Researcher: The site on CheW from Mahella mixes hydrophobic strand residues with loops that carry charged groups. How does a small helical binder cover the greasy surface while satisfying its polar edges?

The target sequence is: MAEQFVIFSIGPENYGLDVTMVSSIERILPITRMPYAEDFVIGVMNLRGDIIPVIDMHRRLGMDEIEDTETSRIIIIQYKDYVVGLKVDAVSNVTYFDTDKIQPFDEISSADRNQYFDRVIYDGADMILIPDISRLLNISED

The starting 65-residue minibinder is: SILERIKKSEKNIFKFFSGLNKEEGREMMKVFIEEFKDLFSKLSEEDQEKAYEYMEELIKEYTKN

Computed backbone of the complex, before any changes:
């Protein structure tokens, strides 16, 4: 049995999202700041009549901010009743991995960002981290 | 319909930004309406009222008193 992931980068690290939660991958669109948003929220965007909050993944993971580039993307995900955009540095490909390559990521470390990931895939020399979306979005799992 | 998509977007915003008090929720609503006024203008007057009424329901449901 294999699962399919959208692979993306933030800084030097690679991450994956189960393709079944990804609605689309968009180029950077205008984003309107919203009052009272968390620091990791850029604002909201109008995607073809849907108004979607957008998360700055550098801020969410405590990484240095960078300016948008030609490779920057917003990954639109649907998780439970939420629709959210994740701004990432690049999307590289969509890849299958056998389920036995998908392992728990339970390392407790000094890096605060590790709290947002619950699985990992080792792909040769590469490590691909899989986020726990509820932790990433700071929402209840009910 | 355009109305149903606007209402879904309103709910998505309030669910995602939960934890605001009512005053903060209303300020967020004002920014939302102003920044996306072209979208709201596509609605009939009746449907605009329905969208505003739904925002009031969301404020009651997802904000603190």

Modeller: It uses two helices. The first runs from the target's Arg48 and Asp50 across Val44 and Pro53 to Tyr82, while the second lies along Tyr36, Met34 and Ile51. All structures and binding effects here come from computation, with no measurement behind them. Each mutant is compared with the baseline, the best design up to that point.

Researcher: What does M28Y do in the binder's second helix?

Modeller: It is predicted to be tolerated, ranking about level with the start. Tyrosine rests against the target's Met34 as methionine does, and the binder's Ile13 picks up the target's Ile51. The ring brings no evident benefit, so Met28 stays.

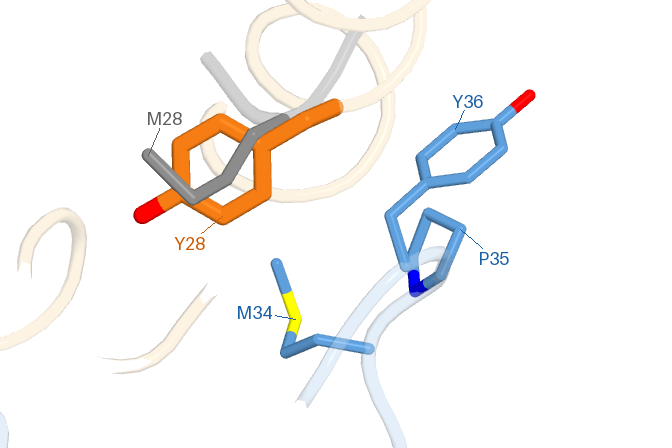
M28Y beside the target's Met34, Pro35 and Tyr36, with the old side chain gray, the new one orange and target residues blue. The close-ups each come from a single predicted structure, whose polar contacts are dashed; only those that persist from model to model count as bonds in the text.

Researcher: And R5Q, in the first helix?

Modeller: That ranks better and becomes the baseline. Arg5 hydrogen-bonds to the backbone of the target's Arg48 and forms a salt bridge with Asp50. Gln5 keeps the backbone bond, hydrogen-bonds to Asp50 and fits against Gly49. The binder's Ile13 again reaches the target's Ile51. A shorter, neutral amide may suit a loop that has an arginine of its own.

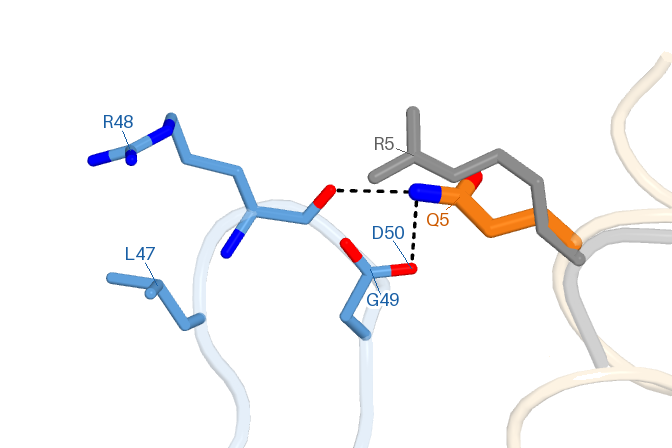
R5Q with the target's Leu47, Arg48, Gly49 and Asp50.

Researcher: What about F32M, in the second helix?

Modeller: It outperforms the baseline in silico and is carried forward alongside Gln5. Phe32 sits against the target's Ile51, whereas Met32 only grazes Ile51 and Met34. However, the binder's Ile13 gains the target's Ile52 and Pro53. Removing the rigid ring may let the first helix settle closer.

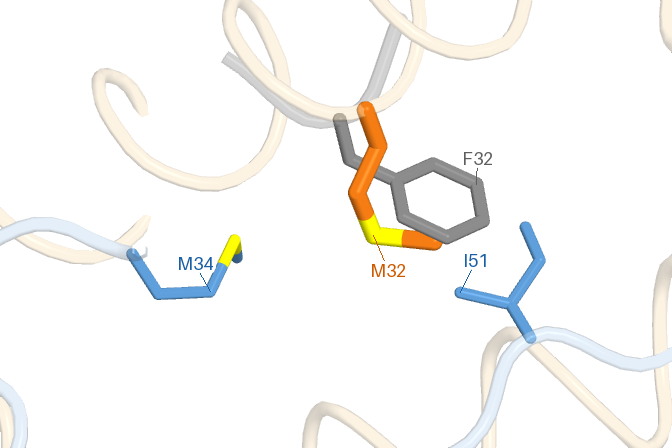
F32M with the target's Met34 and Ile51.

Researcher: How does M28Y fare on this baseline?

Modeller: It ranks far worse and is dropped. Tyr28 still meets the target's Met34, but the first helix rearranges its contacts. The binder's Gln5 loses the target's Arg48 and Gly49, Asn12 trades Val83 for Pro53, and Phe16 gains Phe40 and a backbone hydrogen bond with Glu38. The ring's effect evidently depends on its background, though Gln5 and Met32 are both new since the earlier comparison, so neither can be singled out.

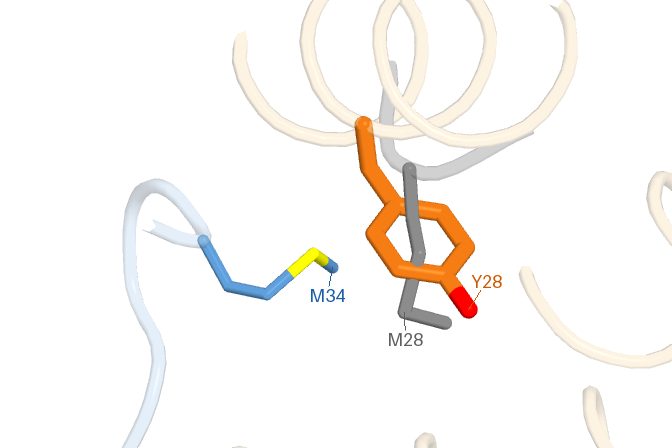
M28Y with the target's Met34.

Researcher: What happens with L20K, in the loop between those helices?

Modeller: It is predicted to be severely damaging, so Leu20 stays. Leucine brushes the target's Tyr36, while lysine finds no lasting partner. The binder's Lys11 gains the target's Asp81 and Tyr82, and Asn12 gains Pro53, but Gln5 loses its hold on Arg48, Gly49 and Asp50. Such distant changes suggest that leucine helps position the helices.

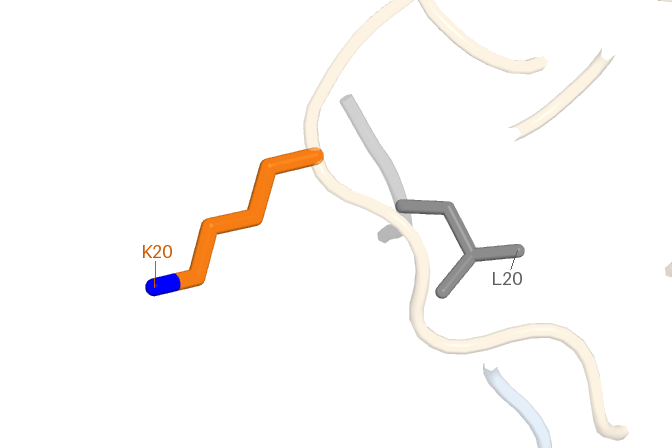
L20K, with the old binder laid onto the new pose and no target residue near enough to draw.

Researcher: And E35Q, in the second helix?

Modeller: That mutant ranks worse and is set aside. Glu35 leans on the target's Thr32. Gln35 keeps that contact, adds a hydrogen bond to it, touches Ile51 and bonds to Asn46 through a backbone group. These richer contacts do not explain the decline, although the lost negative charge may matter.

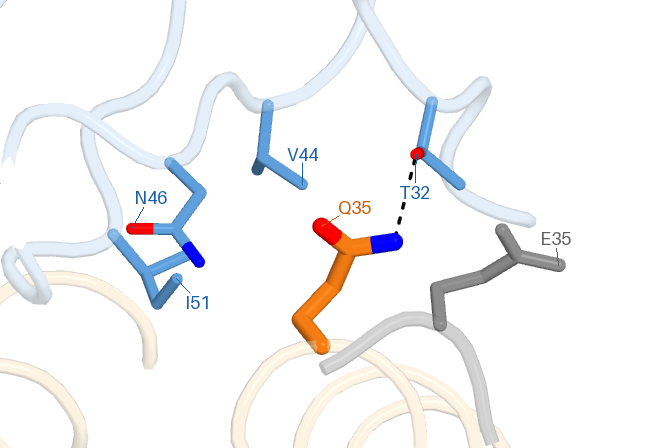
E35Q with the target's Thr32, Val44, Asn46 and Ile51.

Researcher: What does G25L do, earlier in that helix?

Modeller: It is predicted to be advantageous and joins Gln5 and Met32 in the baseline. Neither glycine nor leucine makes sustained contact with the target, so the interface offers no explanation. Leucine favors a helix much more than glycine does and may steady the binder's own fold.

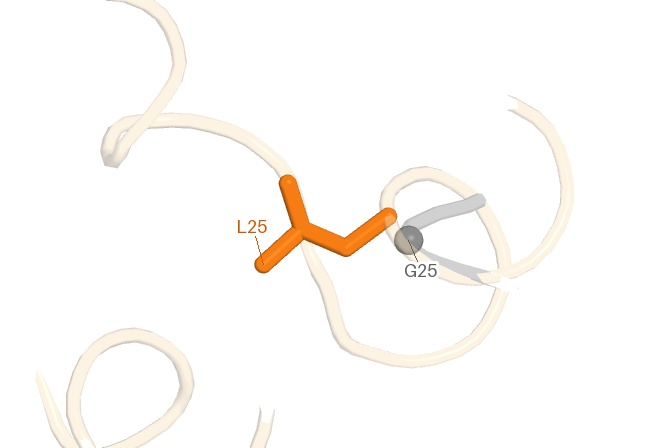
G25L, with no target residue near enough to draw.

Researcher: How about F17N, in the first helix?

Modeller: It underperforms badly in silico, and Phe17 stays. The phenyl ring nestles among the target's Met34, Ala37 and Val41. With asparagine, no reliable binding arrangement is predicted. A small polar amide is probably poor cover for that nonpolar patch.

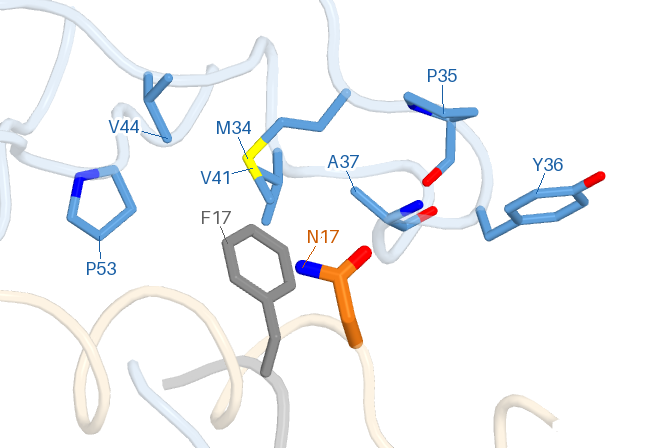
F17N with target residues including Met34, Ala37, Val41 and Pro53.

Researcher: What does M28Y do with Leu25 present?

Modeller: It ranks far worse and is not kept. Met28 lies against the target's Met34, but the tyrosine mutant cannot be placed on the target with any certainty. Leu25 does not appear to restore the earlier tolerance.

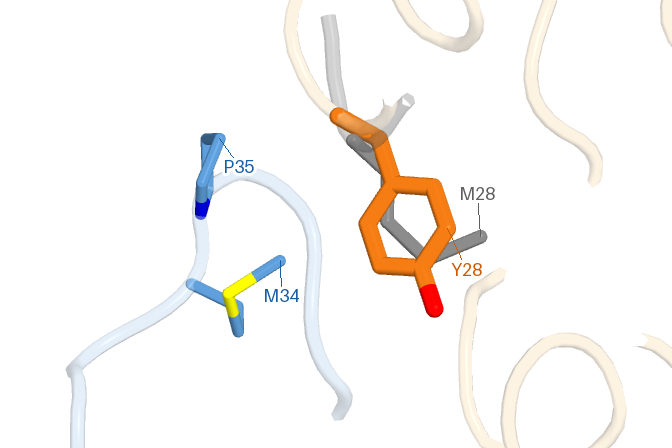
M28Y with the target's Met34 and Pro35.

Researcher: And M32L, in the second helix?

Modeller: It is predicted to be tolerated, with essentially no change in rank, so Met32 remains. Methionine lightly touches the target's Met34 and Ile51, while leucine settles against Met34. Either aliphatic side chain seems to serve here.

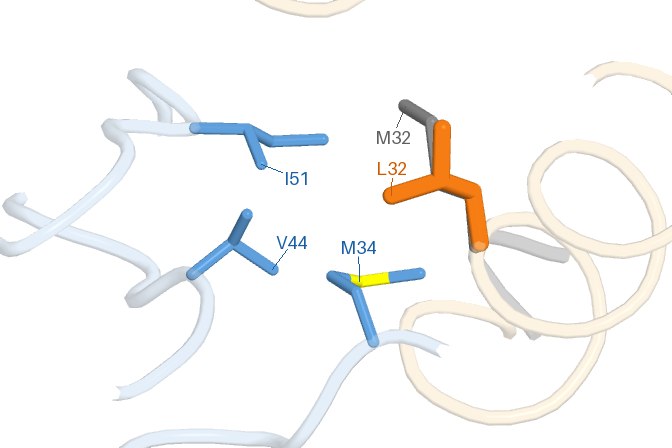
M32L with the target's Met34, Val44 and Ile51.

Researcher: What about E35D, a turn further along?

Modeller: That substitution is predicted to be highly damaging and is discarded. Glu35 reaches the target's Thr32, whereas the aspartate mutant has no dependable docked structure. Aspartate keeps the charge but is shorter and less suited to a helix. Since glutamine also falls short, length and charge may both count.

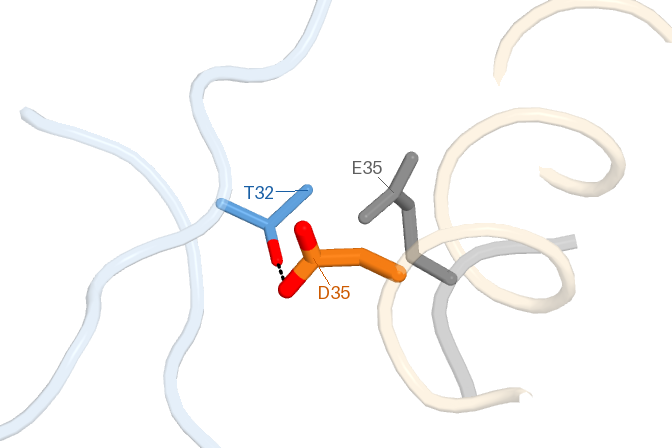
E35D with the target's Thr32.

Researcher: How does E10L fare in the first helix?

Modeller: It ranks worse, leaving Glu10 in place. Neither side chain engages the target consistently. The binder's Glu35 gains a hydrogen bond to the target's Thr32, but Phe36 loses Val44 and Asn46, and Leu39 loses Ile51. The effect seems indirect, perhaps through a shift in the second helix.

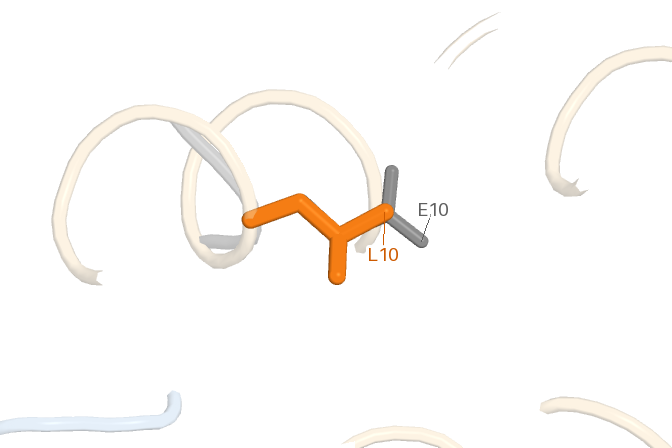
E10L, with no target residue near enough to draw.

Researcher: And F17L, in the same helix?

Modeller: It ranks far below the baseline and is dropped. Phenylalanine's fit against the target's Met34, Ala37 and Val41 gives way to a complex too uncertain to interpret. With leucine and asparagine both faring poorly, hydrophobicity alone looks insufficient. The patch probably needs the ring's size and flat shape.

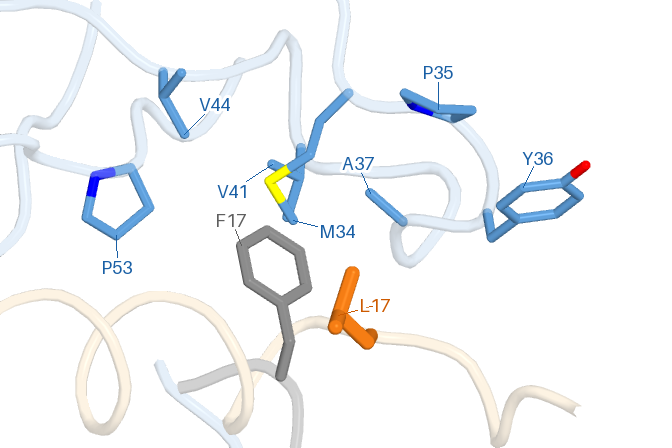
F17L with target residues including Met34, Ala37, Val41 and Pro53.

Researcher: What does M28F do in the second helix?

Modeller: It underperforms by a wide margin in silico, so Met28 stays. Methionine contacts the target's Met34, but the phenylalanine mutant yields no trustworthy placement. Phenylalanine lacks tyrosine's hydroxyl, so the shared ring is the likelier problem on this baseline.

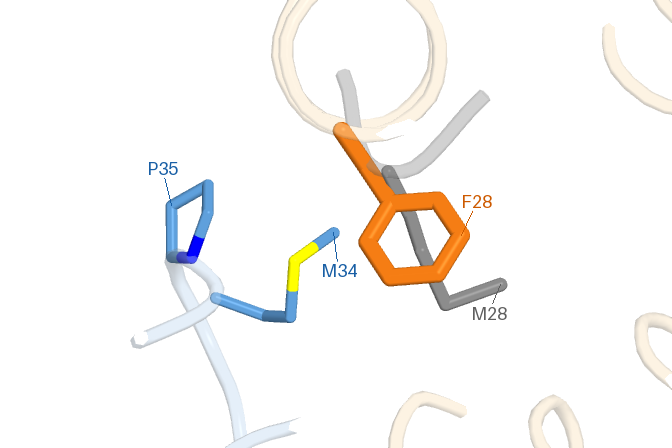
M28F with the target's Met34 and Pro35.

Researcher: How about F16I, in the first helix?

Modeller: It is predicted to be strongly damaging and is not adopted. Phe16 spans the target's Val41, Pro53, Ile55 and Val84. Isoleucine retains only Pro53 from that set and picks up Tyr82, while the binder's Ile13 loses the target's Ile52. A shorter, branched side chain apparently cannot fill the same space.

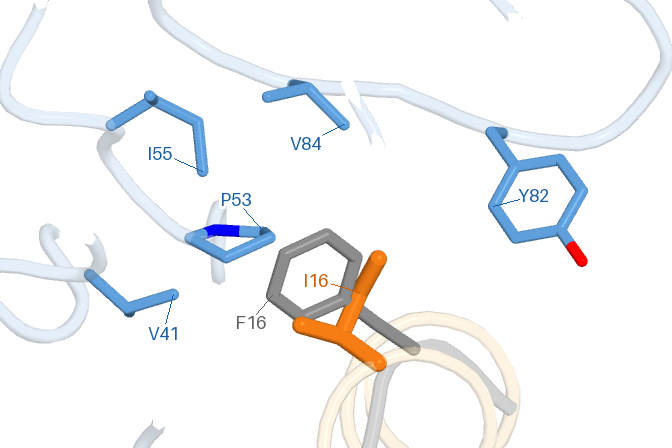
F16I with the target's Val41, Pro53, Ile55, Tyr82 and Val84.

Researcher: And F36I, in the second helix?

Modeller: It ranks worse, so Phe36 stays. The ring covers the target's Val44, Met45, Asn46 and Ile51, while isoleucine reaches only Ile51. The binder's Ile13 also loses the target's Val44 and Ile52, and Leu39 loses Ile51. New contacts from the binder's Phe17 to the target's Pro53, and from Glu35 to Thr32 and Asn46, seem not to compensate.

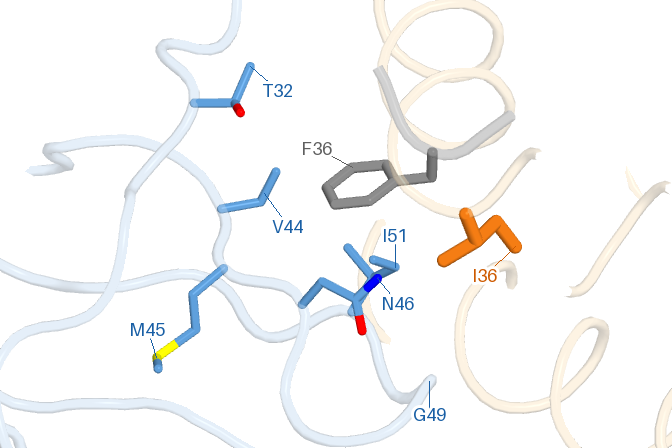
F36I with the target's Thr32, Val44, Met45, Asn46, Gly49 and Ile51.

Researcher: Which design comes out best overall?

Modeller: The one carrying R5Q, F32M and G25L. It ranks far better than the start, and its interface is predicted with confidence.

Its sequence is: SILEQIKKSEKNIFKFFSGLNKEELREMMKVMIEEFKDLFSKLSEEDQEKAYEYMEELIKEYTKN

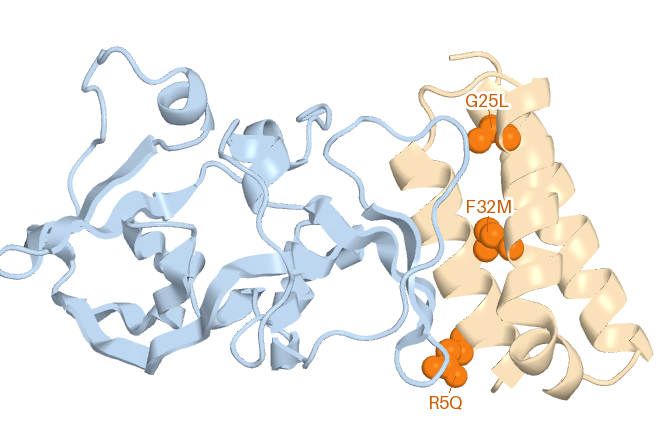
The final complex, with the target pale blue, the binder pale orange and the side chains that differ from the start as orange spheres.

Researcher: So what does this target want from a binder?

Modeller: The predictions favor large aromatic side chains at binder positions 16, 17 and 36. Phe16 covers the target's hydrophobic patch around Pro53, Phe17 the one around Ala37, and Phe36 the strand surface at Val44 and Ile51. Beside them, aliphatic residues are preferred: methionine at 28, and methionine or leucine at 32.

At the edges, they favor glutamine at 5 for the target's Arg48 to Asp50 loop, and glutamate at 35 beside Thr32. The binder's Ser9 and Asn12 hydrogen-bond to the target's backbone, Lys15 pairs with the target's Asp81, and Ile13 adds hydrophobic cover, though no substitution tests these positions. Leucine at 20 and 25 and glutamate at 10 are favored despite little or no direct contact.

The predictions argue against shrinking those phenylalanines, putting lysine at 20, shortening or neutralizing Glu35, or adding a ring at 28 in the improved design. They also caution against judging a substitution by its new contacts alone, or assuming that tolerance in one background carries over to another.